Biochemist: Which surface of the target does the binder cover?

Structural biologist: A strand and a neighboring helix of a DUF1659 domain-containing protein from Planococcaceae. All structures and binding outcomes here come from computation, not measurement.

Biochemist: The target is MAVIEFNDAILRLTLDDGLDANGKPKKKVKAYRNASDTATPEGMSQSAQVLAGFGTKPLISVEKQTTHNIYA

The starting minibinder is SSSDEEEIEKIIEEIEELDPGYSKALAELAQSDEDEESEEFEADFPIVAYTQHAKTVSKYRRGKLTVKEAKKKLKAIRTAYYNLLGLPRPN

Co-folded model of the target and the binder:
């Protein structure tokens, strides 16, 4: 019988990184592992603002990615 | 009295007592520091938070941040730490 188990919640920030050498829009993704599965949407949003504030690039979007282990 | 300075010292002590991985965060700082060339970056959130805490404390103790700046940064880092780890928030 297969079992599925929560593994990790990852907070993914997409940041505006200006333009590349060819003038094309450039983005940077910063992913932060080990967020709690009990983190609230409000808490994640507030934390994303803090994390983005460690750098200078404008924050475009925030995503929560969850991973799960599957055991046979 | 200087309540802001007292509050800063309380925040410093609170975070350093809460996460015994403080020395590990300092060791990993050299690995992930200033790597902005990649379009993708991945880090362990508790380590990042602890690293930023340590950097902010260092700047504050060396006089590179005002009391108000240090208080704001340390409170923000503490809030992000509790929010993402699902811990009870201090008031």
């Amino acid at each position: 019988m297969a079992v599925i188990e929560f593994n990790d919640a990852i907070l993914r920030l997409t940041l505006d990184d200006g333009l590349d050498a060819n003038g094309k829009p450039k983005k940077k993704v910063k992913a932060y592992r080990n967020a709690s599965d009990t983190a609230t949407p409000e808490g994640m949003s507030q934390s994303a603002q803090v994390l983005a504030g460690f750098g200078t690039k404008p924050l475009i979007s925030v995503e929560k990615q969850t991973t799960h282990n599957i055991y046979a | 009295s200087s309540s802001d300075e007292e509050e800063i010292e309380k925040i410093i002590e609170e975070i350093e007592e809460l996460d015994p991985g403080y020395s590990k965060a300092l060791a990993e700082l050299a690995q992930s520091d200033e790597d902005e060339e990649s379009e993708e970056f991945e880090a362990d959130f508790p380590i990042v938070a602890y690293t930023q805490h340590a950097k902010t404390v260092s700047k504050y103790r060396r006089g590179k941040l005002t009391v108000k700046e240090a208080k704001k940064k340390l409170k923000a880092i503490r809030t992000a730490y509790y929010n993402l780890l699902g811990l009870p928030r201090p008031n």

The first round tries Gly86→Arg, in a binder loop.

Structural biologist: It is predicted to weaken binding. Gly86 grazes target Ser36 and Thr38, whereas the arginine variant cannot be placed reliably. Perhaps there is little room here.

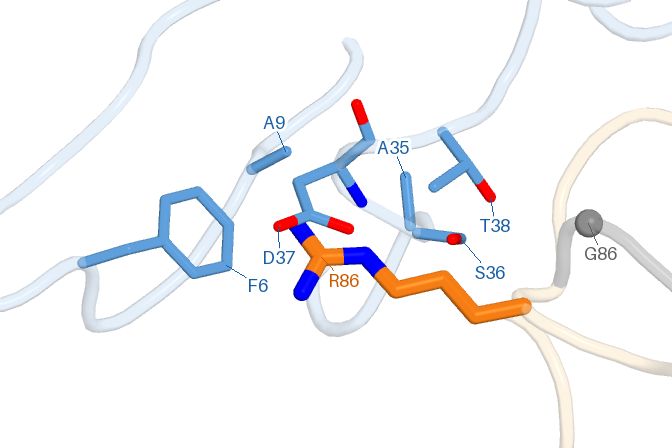
Gly86→Arg, overlaid on the earlier pose near target Ser36 and Thr38, with the old side chain gray, the new orange and target residues blue. Only one of the repeated predictions is pictured each time, with dashes for its possible hydrogen bonds; the description keeps to bonds found in a majority of the models.

Biochemist: What about Ala43→Glu/Pro46→Lys?

Structural biologist: Predicted affinity increases, making this the template for further mutations. Strand residue 43 keeps its backbone hydrogen bonds to target Ala31 and Arg33, while helix residue 46 remains peripheral. Binder Asp44 gains a salt bridge to target Arg33, though backbone bonds to target Lys28 and Val29 disappear. Neither mutation can be credited alone.

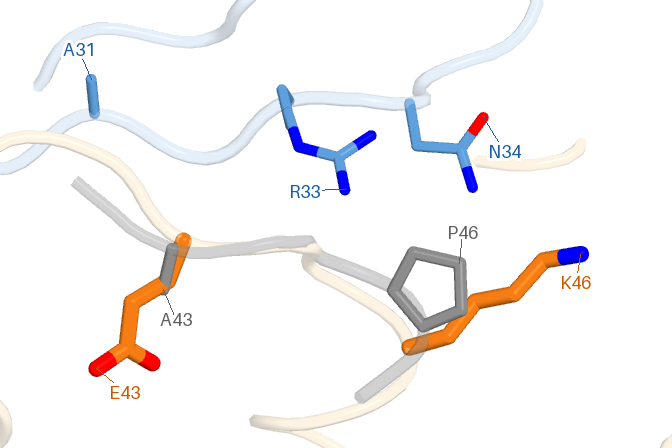
Ala43→Glu/Pro46→Lys beside target Ala31, Arg33 and Asn34.

Biochemist: And Glu37→Asp/Glu39→Asp, in the loop before that strand?

Structural biologist: The pair is expected to enhance affinity and becomes the template. The shorter acids give up salt bridges to target Lys30 and Lys28, respectively. However, binder Glu36 now pairs with that Lys30, and Glu36 and Ser38 make backbone hydrogen bonds to that Lys28, suggesting a better-seated loop.

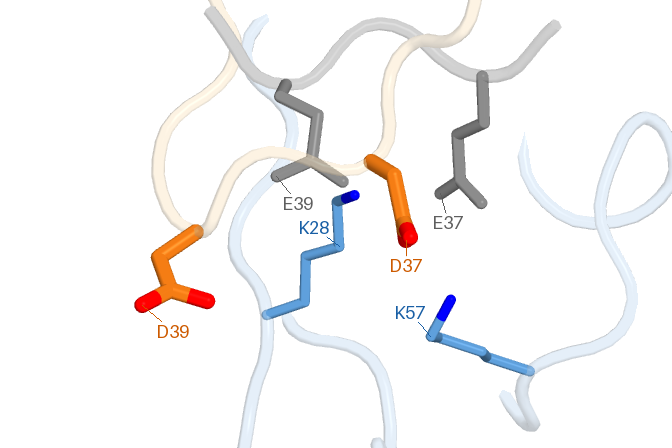
Glu37→Asp/Glu39→Asp near target Lys28, with the old binder overlaid on the new pose.

Biochemist: What does Leu84→Gln do in the binder's last helix?

Structural biologist: Predicted affinity decreases sharply. Leucine rests against target Ala35 and Ser47 and shares a backbone hydrogen bond with target Ser36. Glutamine loses these contacts, probably because a polar amide suits this niche poorly.

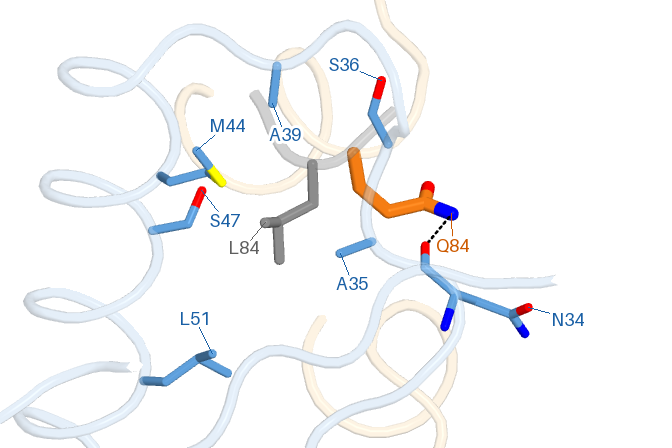
Leu84→Gln near target Ala35, Ser36 and Ser47.

Biochemist: Next is Gly86→Tyr/Arg89→Tyr.

Structural biologist: That design is less likely to bind, by the model. Tyr86 only brushes target Thr38, and replacing loop residue Arg89 removes a hydrogen bond to target Gln46. Either could be responsible.

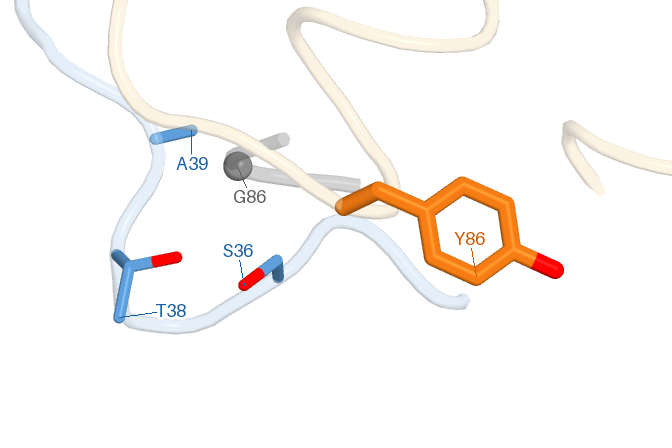
Gly86→Tyr beside target Ser36, Thr38 and Ala39.

Biochemist: Lys10→Arg, in the first helix?

Structural biologist: Predicted affinity is essentially unchanged, so the template stays. Both side chains are positive, and neither makes lasting contact with the target.

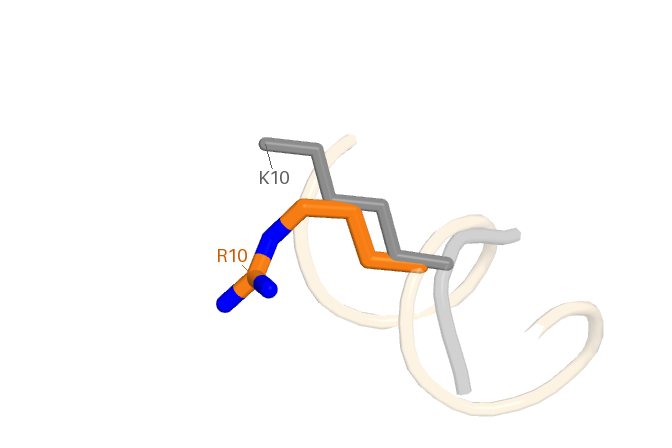
Lys10→Arg, with no target residue close enough to draw.

Biochemist: How does Ala80→Val fare in the last helix?

Structural biologist: It is predicted to bind much more tightly, giving a new template. Valine lies against target Ser47 and Val50 as alanine does, though without the backbone hydrogen bond to the serine. Its extra methyl groups plausibly fill the space better. Binder Leu84 also reaches target Leu11, and binder Glu43 forms a salt bridge with target Arg33.

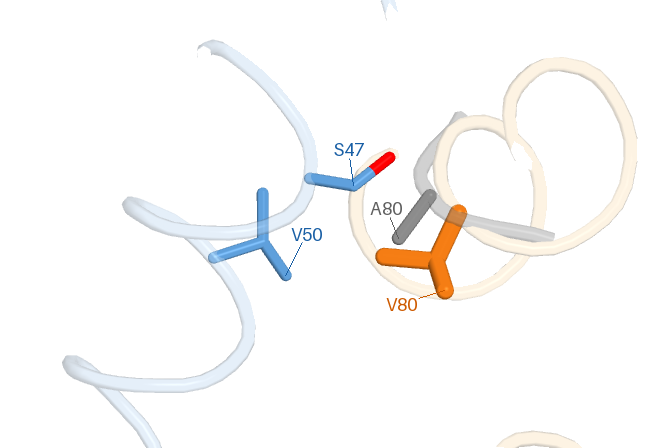
Ala80→Val against target Ser47 and Val50.

Biochemist: And Glu43→Ala/Lys46→Tyr?

Structural biologist: Predicted binding stays about level, and the template stands. Ala43 keeps the backbone bonds but loses the salt bridge to target Arg33, which binder Asp44 takes up. Tyr46 leans on target Asn34, which lysine only skims. Gains and losses may cancel.

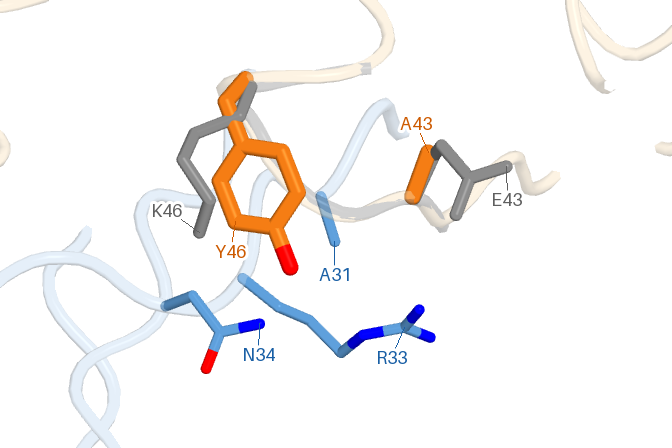
Glu43→Ala/Lys46→Tyr near target Ala31, Arg33 and Asn34.

Biochemist: What happens with Glu36→Lys/Phe41→Gly?

Structural biologist: Together they are expected to reduce affinity greatly. Loop residue 36 loses its faint contact with target Lys28. In the strand, Phe41 covers target Lys30 and pairs with the backbone of target Val29 and Ala31, while glycine hardly makes contact. A floppier strand and charge repulsion could both contribute.

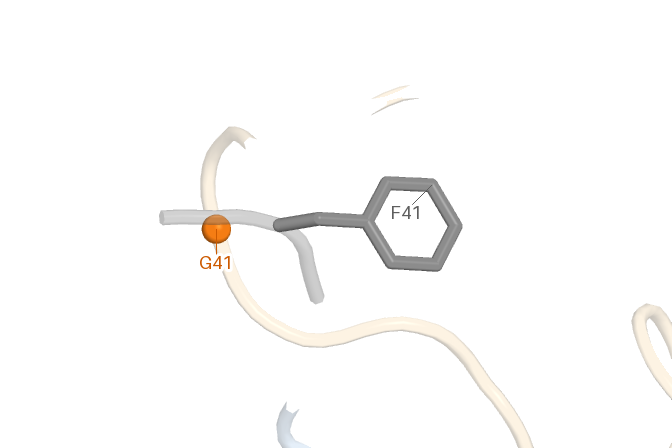
Phe41→Gly, with the old binder overlaid on the new pose and no target residue close enough to draw.

Biochemist: Val80→Leu/Gly86→Tyr?

Structural biologist: This is predicted to weaken binding considerably. Leu80 extends to target Leu51 and Phe54, and Tyr86 settles against target Thr38 and Thr40, but binder Leu84 loses target Leu11 and binder Glu43 loses its salt bridge. The added bulk may shift the binder.

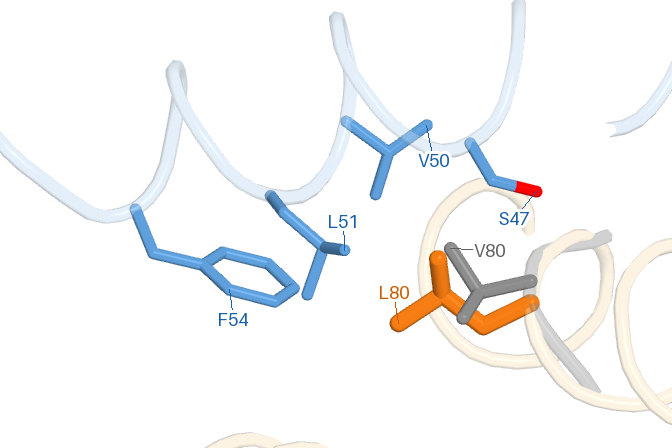
Val80→Leu among target Ser47, Val50, Leu51 and Phe54.

Biochemist: What about Phe45→Ile, just after the strand?

Structural biologist: The model makes it far less likely to bind. Phenylalanine contacts target Asn34 and Ala35. Isoleucine keeps the alanine contact and the backbone bond to target Arg33, but trades Asn34 for the target's Tyr32 and Arg33. A branched side chain may fit worse than a flat ring.

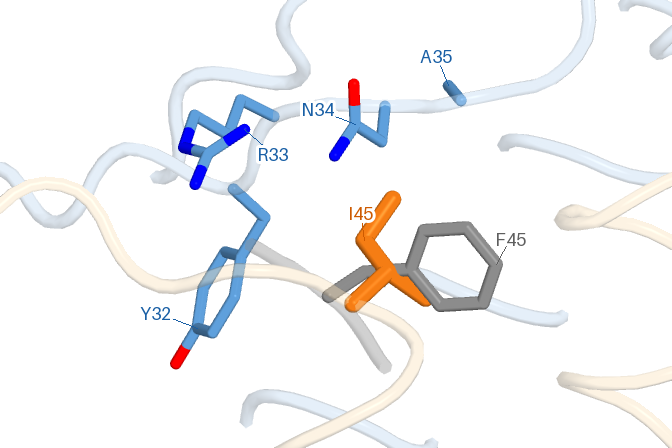
Phe45→Ile beside target Tyr32, Arg33, Asn34 and Ala35.

Biochemist: And Asp37→Glu/Leu85→Arg?

Structural biologist: Predicted affinity decreases. Glu37 gains a salt bridge to target Lys30, and helix residue 85 stays marginal beside target Ser36 and Thr38. But binder residues 38, 39 and 41 lose backbone bonds to target Lys28 and Val29, which may outweigh that gain.

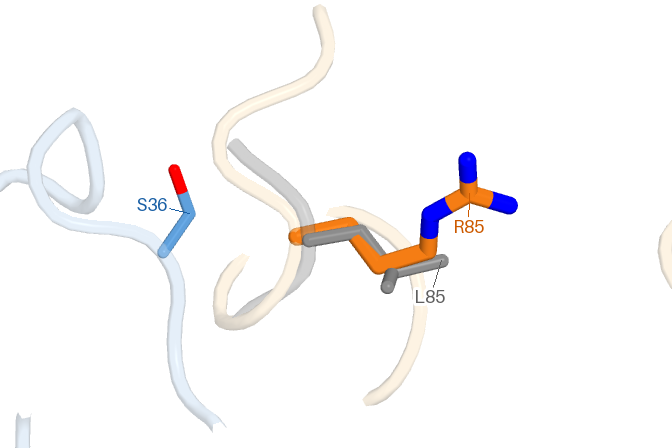
Leu85→Arg near target Ser36.

Biochemist: What does Phe41→Ile do?

Structural biologist: The variant is predicted to bind more weakly. Isoleucine keeps the backbone pairing with target Ala31 but loses that with target Val29, along with the contact on target Lys30. The ring probably steadies the strand by lying along the lysine's hydrocarbon stem.

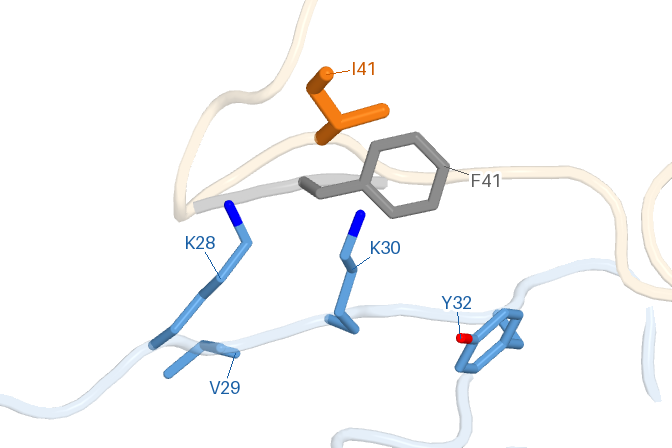
Phe41→Ile beside target Val29, Lys30 and Tyr32.

Biochemist: Glu43→Gln/Leu84→Ile?

Structural biologist: Expected affinity falls steeply. Neutral Gln43 loses the salt bridge to target Arg33, and Ile84 keeps most of leucine's contacts but misses target Leu11. Since the earlier Ala43 variant tolerates losing that bridge, I suspect isoleucine's shape, though this round cannot separate them.

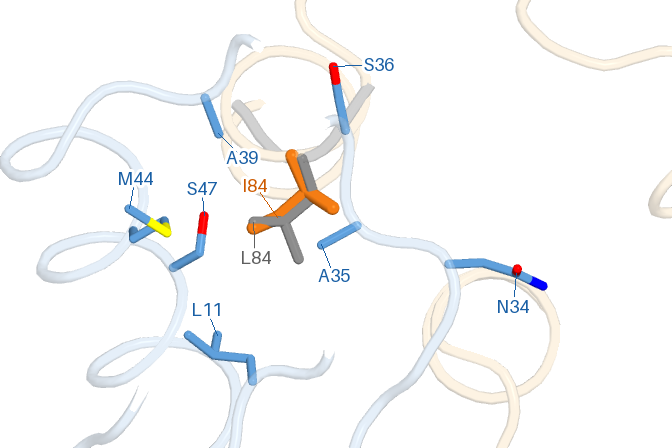
Leu84→Ile among target Leu11, Ala35, Met44 and Ser47.

Biochemist: How about Val80→Asn/Gly86→Ser?

Structural biologist: They are predicted to weaken binding. Asn80 hydrogen-bonds to target Ser47 and touches target Val50 and Leu51, while Ser86 hydrogen-bonds to target Thr38. These bonds may not repay the cost of pulling polar groups out of water.

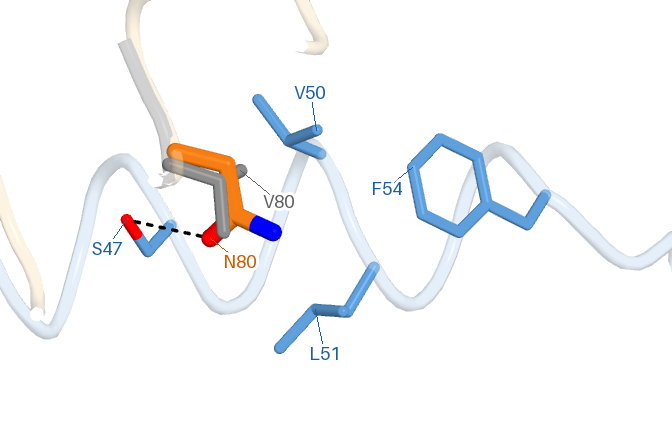
Val80→Asn near target Ser47, Val50 and Leu51.

Biochemist: And Asp44→Pro/Ile77→Leu?

Structural biologist: That pair is predicted to bind far more weakly. Pro44 touches target Arg33 but loses aspartate's hydrogen bond to target Asn34, and binder Glu43 loses its salt bridge. Helix residue 77 meets target Phe54 either way. Proline may distort the strand, although its effect is not isolated.

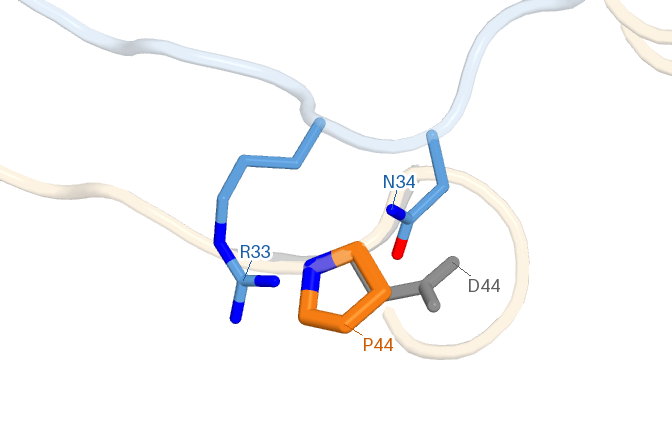
Asp44→Pro beside target Arg33 and Asn34.

Biochemist: Which design is best overall?

Structural biologist: The template carrying Glu37→Asp/Glu39→Asp/Ala43→Glu/Pro46→Lys/Ala80→Val. It has a confidently modelled interface and is predicted to bind much more tightly than the start.

Its sequence is SSSDEEEIEKIIEEIEELDPGYSKALAELAQSDEDEDSDEFEEDFKIVAYTQHAKTVSKYRRGKLTVKEAKKKLKAIRTVYYNLLGLPRPN

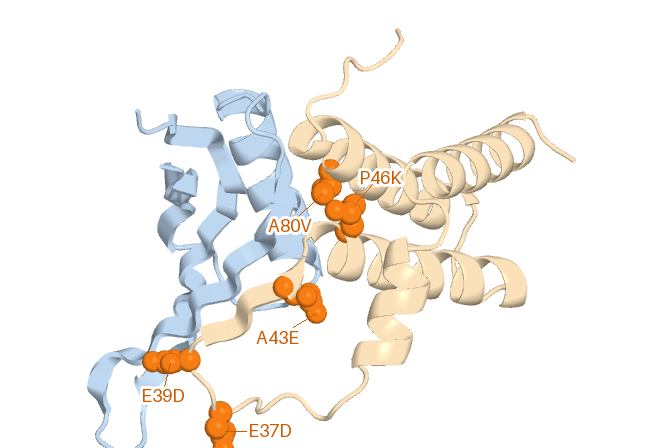
The final complex, with the target pale blue, the binder pale orange and side chains that differ from the start as orange spheres.

Biochemist: So what does this target want from a binder?

Structural biologist: The predictions favor backbone pairing along target Val29 to Arg33, with aromatic rings at binder positions 41 and 45 and acids at 42 to 44 facing target Arg33 and Asn34, though the charge at 43 seems replaceable. Against the target's helix, they favor well-fitted hydrophobic side chains on the binder: valine at 80, leucine at 84, and Ile77 meeting target Phe54.

They favor keeping binder Gly86, and avoiding isoleucine at 41 or 45 and glutamine at 84. Less certainly, because these come from paired mutations, they disfavor larger or polar residues at 80, isoleucine at 84, and glycine or proline in the strand.